Reading a small protein's grip on an acidic loop and a lone tryptophan

The most distinctive feature of this site is a tryptophan: a broad, flat aromatic side chain on a strand, open to a partner. Close by runs a loop crowded with aspartates, so a binder here has to deal with a greasy surface and a strongly negative one at the same time. The target is a DUF2917 domain-containing protein from Burkholderiales, and the binder is a minibinder of 84 residues. Nothing here was measured in a laboratory: the structures and the effects of every change are computed.

Target sequence: MNSTHTLPIFQRLQGRASAGVKHQTKAMKKNELLSIARPLGYRIDCLQGGLWITQDGDSRDTLLSAGEHHIADGRTRLIVQALEAGVVRIAARAT

Starting binder sequence: SKFYSKFRSFIHELLEVAQKNPEGYKEKAKETKEKMIEMAKEVEESDEEEEKEMFLGFVGKFVNSDDIDEVVTIWHNYRLARNR

Co-folded model of the target and the binder:
Amino acid sequence: MNSTHTLPIFQRLQGRASAGVKHQTKAMKKNELLSIARPLGYRIDCLQGGLWITQDGDSRDTLLSAGEHHIADGRTRLIVQALEAGVVRIAARAT
Amino acid sequence: SKFYSKFRSFIHELLEVAQKNPEGYKEKAKETKEKMIEMAKEVEESDEEEEKEMFLGFVGKFVNSDDIDEVVTIWHNYRLARNR
């Protein structure tokens, strides 16, 4: 059924699939900034408080209330500003 | 407007210095005010009449500010007015 080469390959593929989603949750103080250099495809959730999200060179501002999210659609640096003390969740892959 | 994202970028850089390197705030603020004044000259020459008064008003308030809390307030009010 399995050779020595087959068993390591199966474990590696399983581990890579399970580790493919990465995310962080961070408490932010009022007016604190957080930047993401390569934000394309990231998902940003406002778990508590309010967030103001922008990308360099893009004149659009995105305002998030608690329970809302944003999917980054550009390649330029993304900046999150906390409008009040709160909590942000950032995922490198949109879900 | 093309001027808005440039103004925003200057403010973001200043806020970042205030957060990560407070000792550098005064020098960065001086640099930022100089950049804003130079850009105000470009705004005065632009055909964007609707936003011109808001940009120039913001620059005037920002140039006369003394600390980060005042800057944040001025910038927040400007963003709210622009997004009406």

The tryptophan is the target's Trp52. It shares its strands with Asn31, Glu32, Leu33, Thr54, Gln55, Ile79 and Gln81. The acidic loop runs from Asp56 to Asp61, with Asp58 between them, and Arg77 adds a positive charge nearby.

Two binder helices covered this site in the starting model. On helix 1, Tyr4 and Arg8 both reached the target's Asp61, Ser5 sat against Gly57, His12 against Ile79 and Leu15 against Leu33, while Glu16 paired with Arg77 and Gln19 hydrogen-bonded to the backbone of Leu33. On helix 4, Val72 met Asn31, and Arg79 lay on Trp52 and hydrogen-bonded to Gln81.

The first step was p.Asn83His, near the end of helix 4. The binder's Asn83 made only light contact with the target's Trp52 and Asp61. The swap was expected neither to help nor to hurt, so Asn83 stayed. His83 rested against Asp61 instead, probably trading one modest polar contact for another.

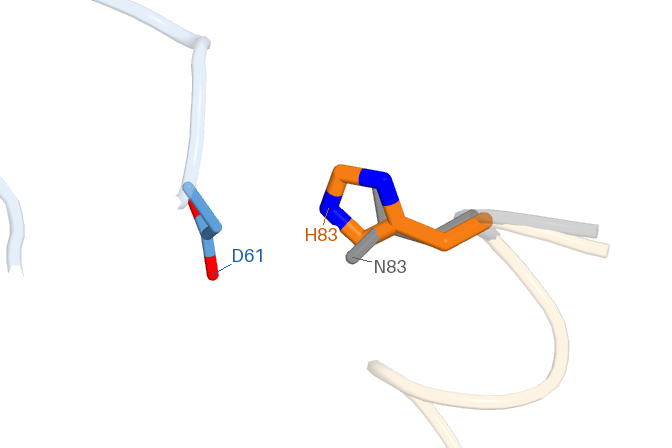
The p.Asn83His swap, with the old side chain in gray, the new one in orange and the target's Asp61 in blue. Throughout, dashed lines are the polar contacts of just the one model drawn; the discussion ignores those that don't recur across predictions.

Next came a pair, p.Asp67Glu/p.Arg82Tyr. The binder's Asp67 sits in a loop and had no steady contact with the target; Arg82, on helix 4, only grazed Ser59. Together the swaps were predicted to weaken binding, and the working design was unchanged. The model gave no dependable placement for the new side chains, and the old contacts were too slight to explain the loss or to say which swap caused it.

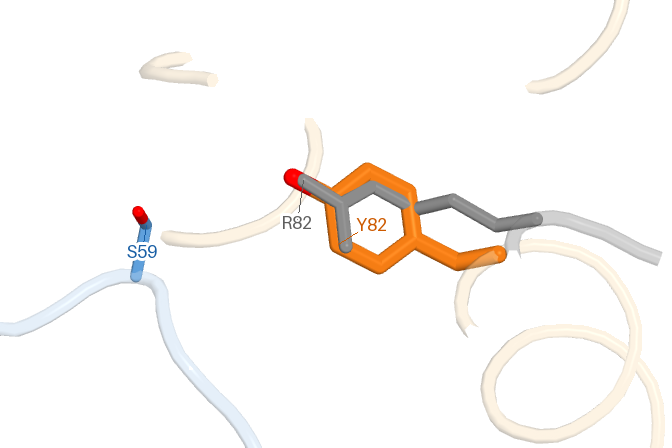
The p.Arg82Tyr swap, shown beside the target's Ser59.

The following step, p.Gln19Leu, took place on helix 1, where the binder's Gln19 hydrogen-bonded through its side chain to the backbone of the target's Leu33. The modelled interface deteriorated, and Gln19 was kept. No reliable position emerged for Leu19, but leucine's side chain cannot form hydrogen bonds, so the loss of that bond is a likely reason.

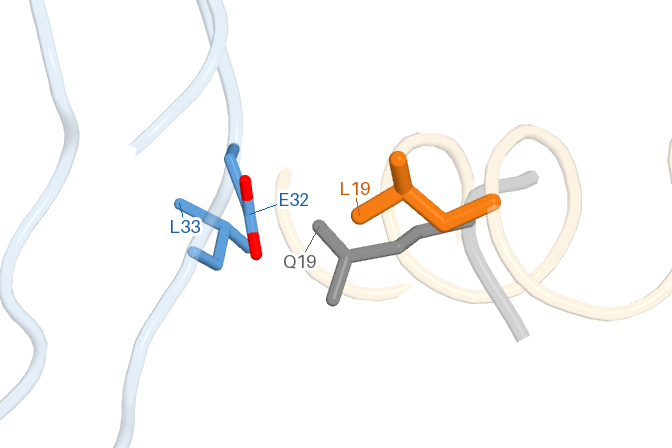
The p.Gln19Leu swap, shown with the target's Glu32 and Leu33.

Then p.Arg8Tyr tested one of the busiest residues on helix 1. The binder's Arg8 lay against Thr54, hydrogen-bonded to the backbone of Gln55 and Asp58, and formed a salt bridge with Asp61. This swap was predicted to impair binding, and Arg8 remained. Where Tyr8 would sit was uncertain. Tyrosine has no positive charge to offer an acidic loop, which probably accounts for much of the damage.

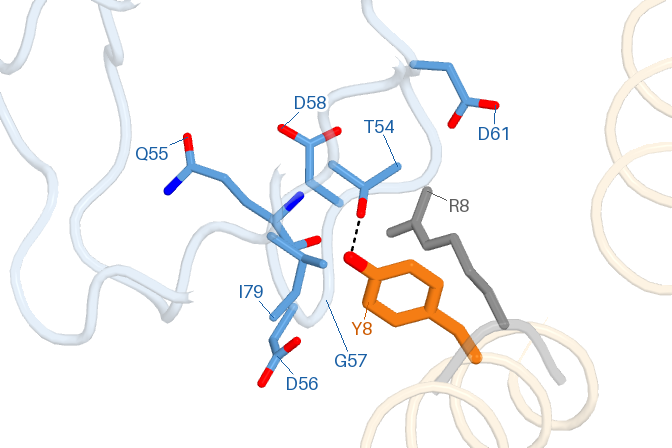
The p.Arg8Tyr swap, shown with the target's Thr54, Gln55, Asp56, Gly57, Asp58, Asp61 and Ile79.

One helical turn further on, the step was p.His12Gln. The binder's His12 had packed against the target's Ile79. This time the swap was predicted to strengthen binding, and Gln12 was carried forward. It kept the contact with Ile79 and added a hydrogen bond to Thr54. That extra polar contact, gained without giving up the old one, is the likely benefit.

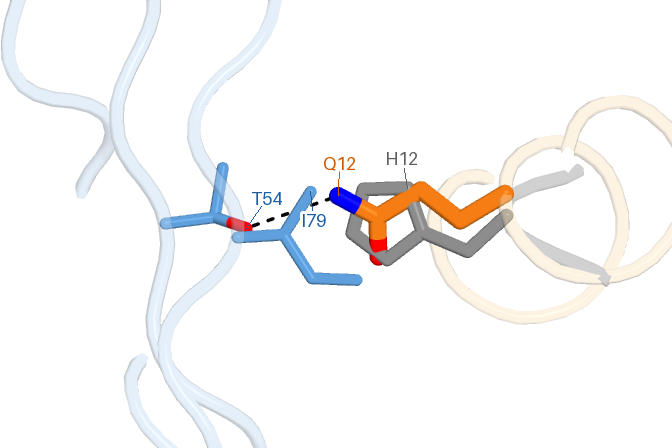
The p.His12Gln swap, shown with the target's Thr54 and Ile79.

With Gln12 in place, p.Val72Leu changed helix 4, where the binder's Val72 touched the target's Asn31. The modelled interface improved by a large margin, and Leu72 joined the working design. Leu72 still packed against Asn31. Elsewhere, Tyr4 and Ser5 of the binder now touched Ser59 and Gly57, while Arg79 gave up contacts with Asp61 and Leu63. Leucine's greater size may cover the surface better, though these contacts alone hardly explain so large a gain.

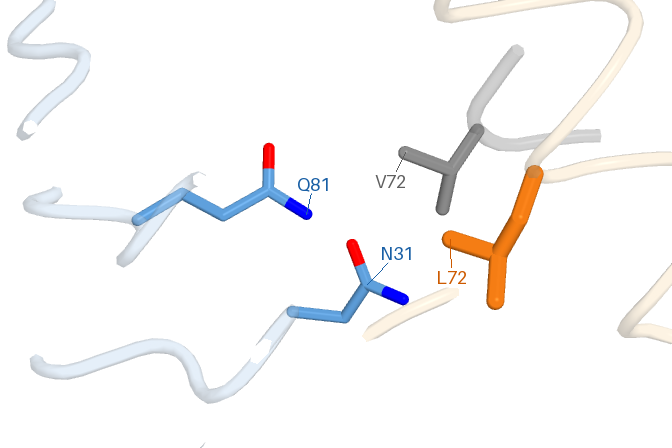
The p.Val72Leu swap, shown with the target's Asn31 and Gln81.

Attention returned to helix 1 with p.Ser9Glu. The binder's Ser9 had brushed the target's Asp56 and little else. The swap was predicted to weaken binding severely, so Ser9 stayed. Glu9 hydrogen-bonded to the backbone of Gly57 but also brought its negative charge close to that of Asp56, and the binder's Tyr4 and Ser5 lost their contacts with Ser59 and Gly57. Repulsion between like charges may be part of the cause.

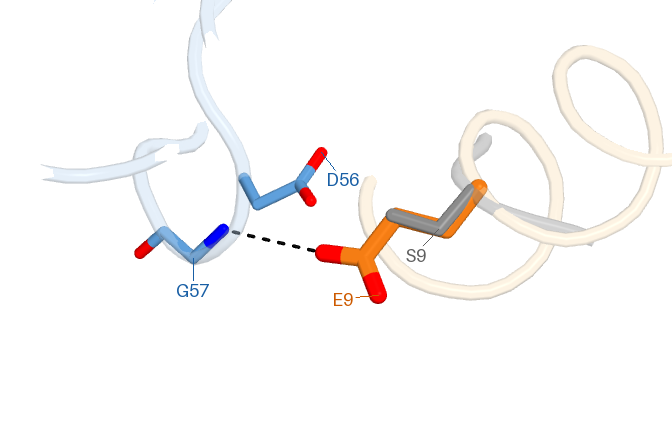
The p.Ser9Glu swap, shown with the target's Asp56 and Gly57.

The next step combined p.Lys20Glu/p.Arg79Glu. The binder's Lys20 had no steady contact with the target, whereas Arg79 lay on Trp52 and hydrogen-bonded to Gln81. Together these swaps were expected to hurt badly, and neither was kept. Glu20 reached the target's Phe10, while Glu79 stayed on Trp52 but placed its negative charge near Asp61. That clash of charges is a plausible cause, although the pair cannot be split into separate effects.

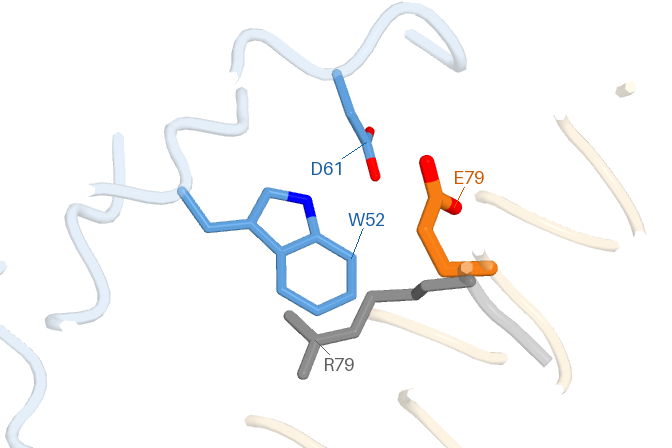
The p.Arg79Glu swap, shown with the target's Trp52 and Asp61.

The same helix 4 position was then changed alone, as p.Arg79Met. The starting point was again the binder's Arg79 against Trp52, with its hydrogen bond to Gln81. Predicted binding was essentially unchanged, and Arg79 was retained. Met79 still covered Trp52 but no longer bonded to Gln81. Packing on the tryptophan may make up for the lost polar contact.

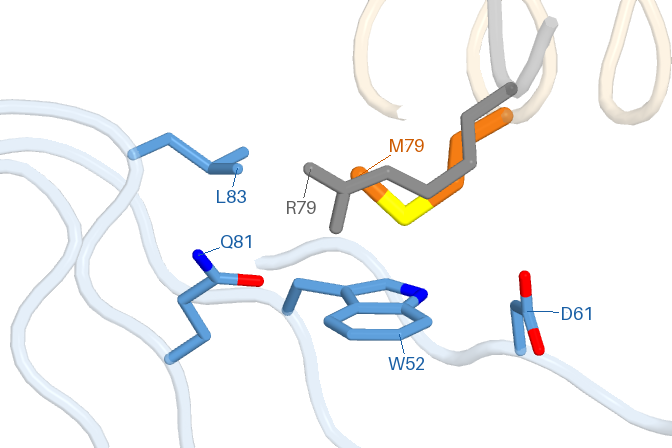
The p.Arg79Met swap, shown with the target's Trp52, Asp61, Gln81 and Leu83.

At position 12, p.Gln12Phe replaced the recently adopted glutamine, which by now touched the target's Trp52 and Ile79 and hydrogen-bonded to Thr54. The swap was predicted to impair binding by a wide margin, and Gln12 held its place. The model could not place Phe12 with any certainty. Phenylalanine's side chain cannot replace the hydrogen bond to Thr54, which is one likely reason.

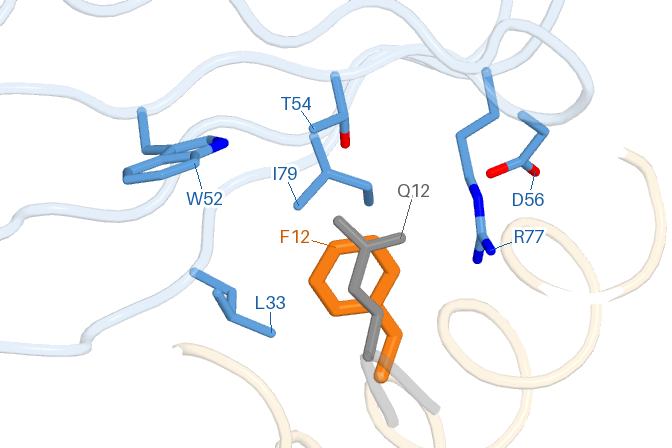
The p.Gln12Phe swap, shown with the target's Leu33, Trp52, Thr54, Asp56, Arg77 and Ile79.

Close to the start of helix 1, the step was p.Ser5Asp. The binder's Ser5 packed against the target's Gly57. The modelled interface deteriorated sharply, and Ser5 was kept. Asp5 made only faint contact with Gly57, Asp58 and Ser59, while the binder's Tyr4 lost Ser59 and its Trp75 lost Trp52. Another negative charge beside an already negative loop is the probable problem.

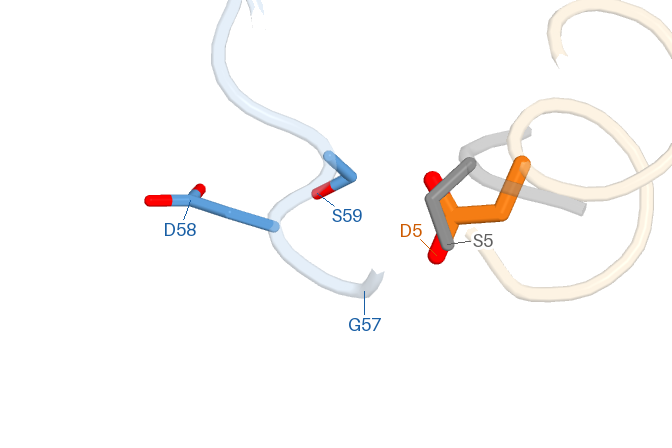
The p.Ser5Asp swap, shown with the target's Gly57, Asp58 and Ser59.

Another pair followed, p.Gln19Met/p.Leu72Ala. The binder's Gln19 packed against the target's Glu32 and hydrogen-bonded to the backbone of Leu33; Leu72 rested on Asn31. The two swaps were predicted to weaken binding greatly, and both were dropped. Neither new side chain had a trustworthy placement. A lost hydrogen bond at 19 and a smaller side chain at 72 could each contribute, but their shares cannot be told apart.

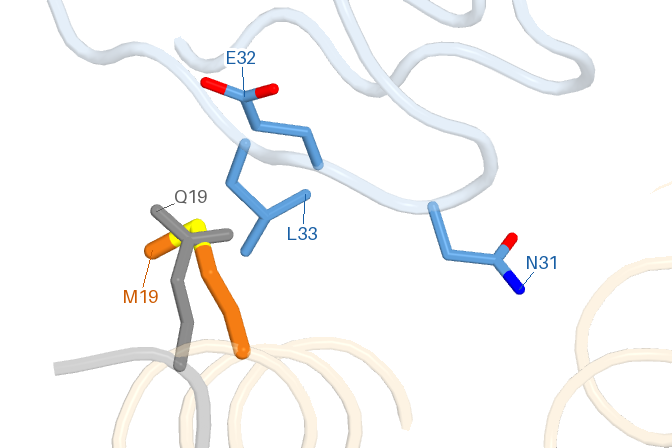
The p.Gln19Met swap, shown with the target's Asn31, Glu32 and Leu33.

Midway along helix 1, p.Glu16Tyr altered a residue with two roles: the binder's Glu16 packed on the target's Leu33 and formed a salt bridge with Arg77. The swap was expected to hurt a great deal, and Glu16 stayed. Tyr16 had only a loose contact with Leu33, and the binder's Tyr4 and Ser5 again lost Ser59 and Gly57. The bulky ring probably fits poorly here.

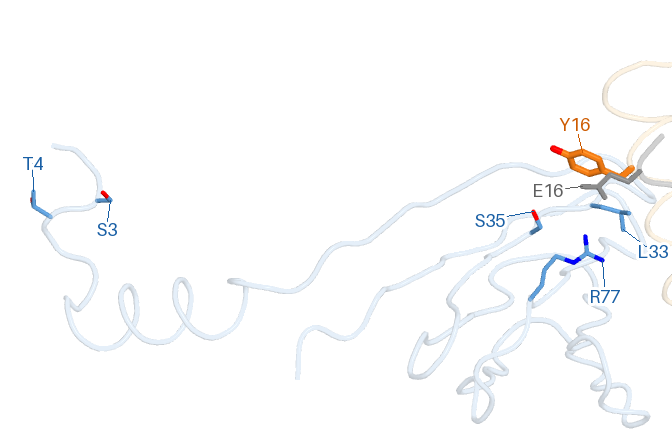
The p.Glu16Tyr swap, shown with the target's Ser3, Thr4, Leu33, Ser35 and Arg77.

Position 16 changed again in p.Ile11Met/p.Glu16Met. The binder's Ile11 had no steady contact with the target, while Glu16 had the same packing on Leu33 and salt bridge with Arg77 as before. Together the swaps were predicted to improve binding, and both were carried forward. Met16 kept the packing on Leu33 without the salt bridge; Met11 still touched nothing steadily, and the binder's Trp75 moved off Trp52. A nonpolar, flexible side chain may suit Leu33 well, but the gain belongs to the pair.

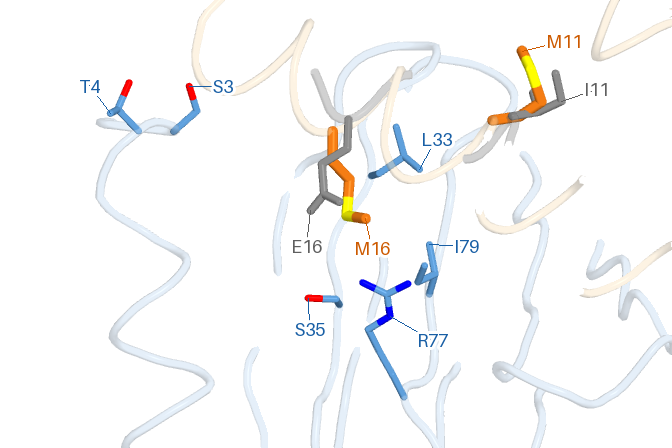
The p.Ile11Met/p.Glu16Met swaps, shown with the target's Ser3, Thr4, Leu33, Ser35, Arg77 and Ile79.

On this new background, p.Ser5Val revisited the binder's Ser5 and its contact with the target's Gly57. The computed effect was close to nil, so serine remained. Val5 packed on both Gly57 and Ser59, but Tyr4 lost Ser59 and Arg8 lost a hydrogen bond to the backbone of Arg60. These gains and losses may roughly cancel.

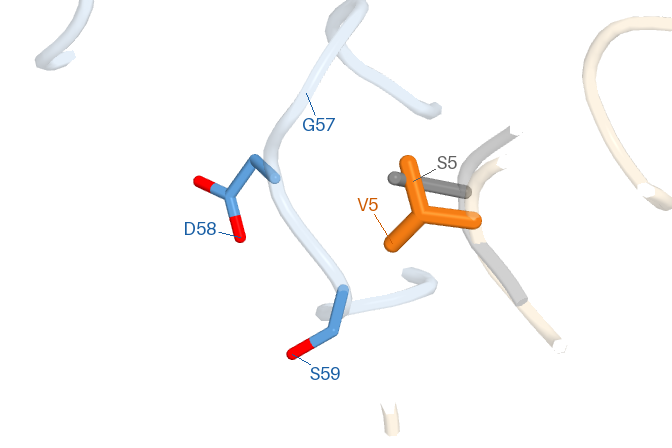
The p.Ser5Val swap, shown with the target's Gly57, Asp58 and Ser59.

The swap p.Ser9Glu was also repeated, now with Met11 and Met16 present; the binder's Ser9 still only skimmed the target's Asp56. Binding was predicted to stay about level, and Ser9 was kept. Glu9 again sat near the like charge of Asp56, but it also formed a salt bridge with Arg77. With Glu16 gone, that attraction may offset the repulsion.

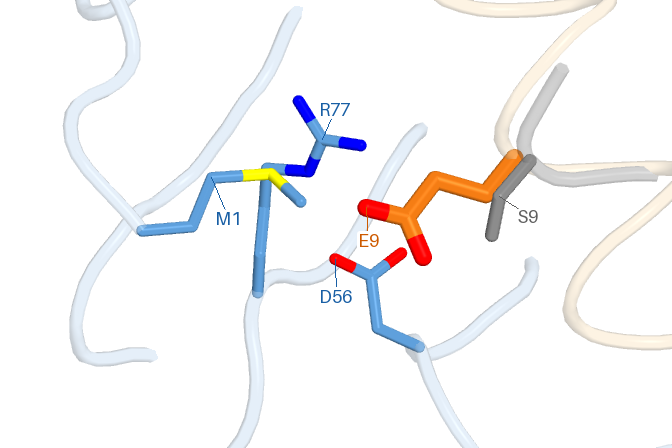
The p.Ser9Glu swap on the updated design, shown with the target's Met1, Asp56 and Arg77.

For p.Leu15Val, the old residue was the binder's Leu15, which made light contact with the target's Leu33 and Gln81. The swap was predicted to weaken binding, and Leu15 stayed. Yet Val15 packed on Leu33, Met16 gained Ile79, and Gln19 gained Glu32 and the backbone of Asn31. The contacts therefore do not explain the loss.

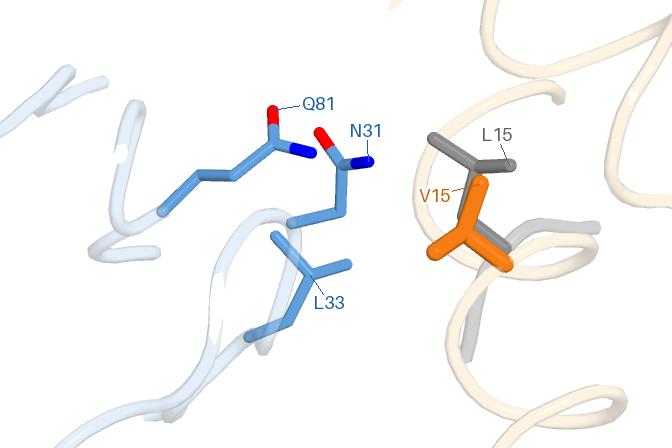
The p.Leu15Val swap, shown with the target's Asn31, Leu33 and Gln81.

Glutamate at position 9 appeared once more in p.Ser9Glu/p.Met54Leu. The binder's Ser9 had its usual slight touch on Asp56, and Met54, on helix 3, had no steady contact with the target. The pair was expected to make no real difference, and the working design stood. Glu9 hydrogen-bonded to the backbone of Gly57 while staying near Asp56, and Leu54 remained out of contact. Favorable and unfavorable contacts at position 9 may again balance.

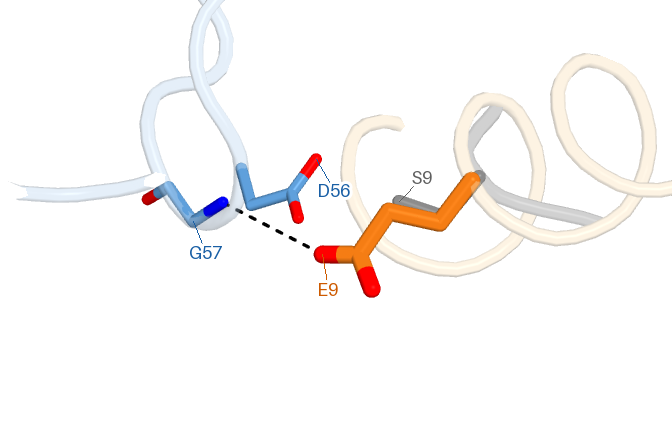
The p.Ser9Glu swap made alongside p.Met54Leu, shown with the target's Asp56 and Gly57.

The best design overall is therefore the one reached with p.Ile11Met/p.Glu16Met. It differs from the start by p.Ile11Met/p.His12Gln/p.Glu16Met/p.Val72Leu, and its binding is predicted to be far stronger.

Final binder sequence: SKFYSKFRSFMQELLMVAQKNPEGYKEKAKETKEKMIEMAKEVEESDEEEEKEMFLGFVGKFVNSDDIDEVLTIWHNYRLARNR

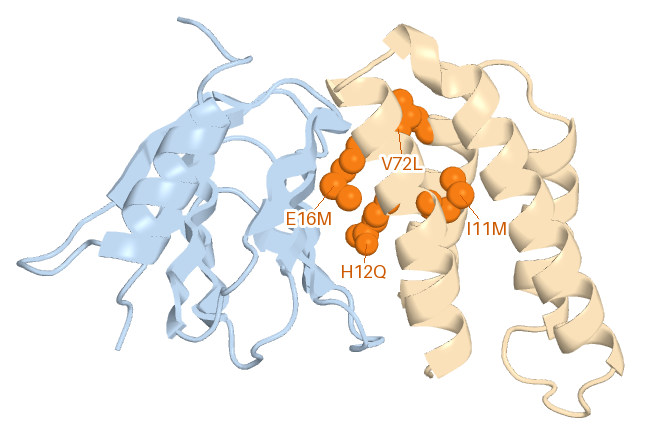
The whole final complex, with the target in pale blue, the binder in pale orange and the side chains that differ from the start as orange spheres.

What does this target want from a binder? Facing the acidic loop, the predictions favor a positive charge at position 8, where arginine meets Asp61 and tyrosine did worse. Position 5 favors a small, uncharged side chain: serine and valine came out level, while aspartate was far worse. Position 9 depends on its surroundings, since glutamate was costly beside Glu16 but neutral once Met11 and Met16 were in place.

Along the strands, glutamine is favored at position 12, where it can bond to Thr54 and still pack on Ile79. It is also favored at 19, where it reaches the backbone of Leu33; leucine did worse there, and methionine failed only in company with another swap. Methionine at 16 looks suited to Leu33, though its gain was shared with Met11, and tyrosine fared badly. Leucine is preferred over valine at 15, for reasons the contacts leave open.

On helix 4, leucine at 72 is favored over valine, and the poor result with alanine, though part of a pair, points the same way. Position 79 needs a side chain that can lie on Trp52; arginine and methionine both served, while glutamate was part of a pair that did far worse. At 83, asparagine and histidine were equivalent.

Above all, the predictions favor avoiding new negative charge beside the aspartates unless something nearby offsets it, and avoiding aromatic rings at positions 8, 12 and 16.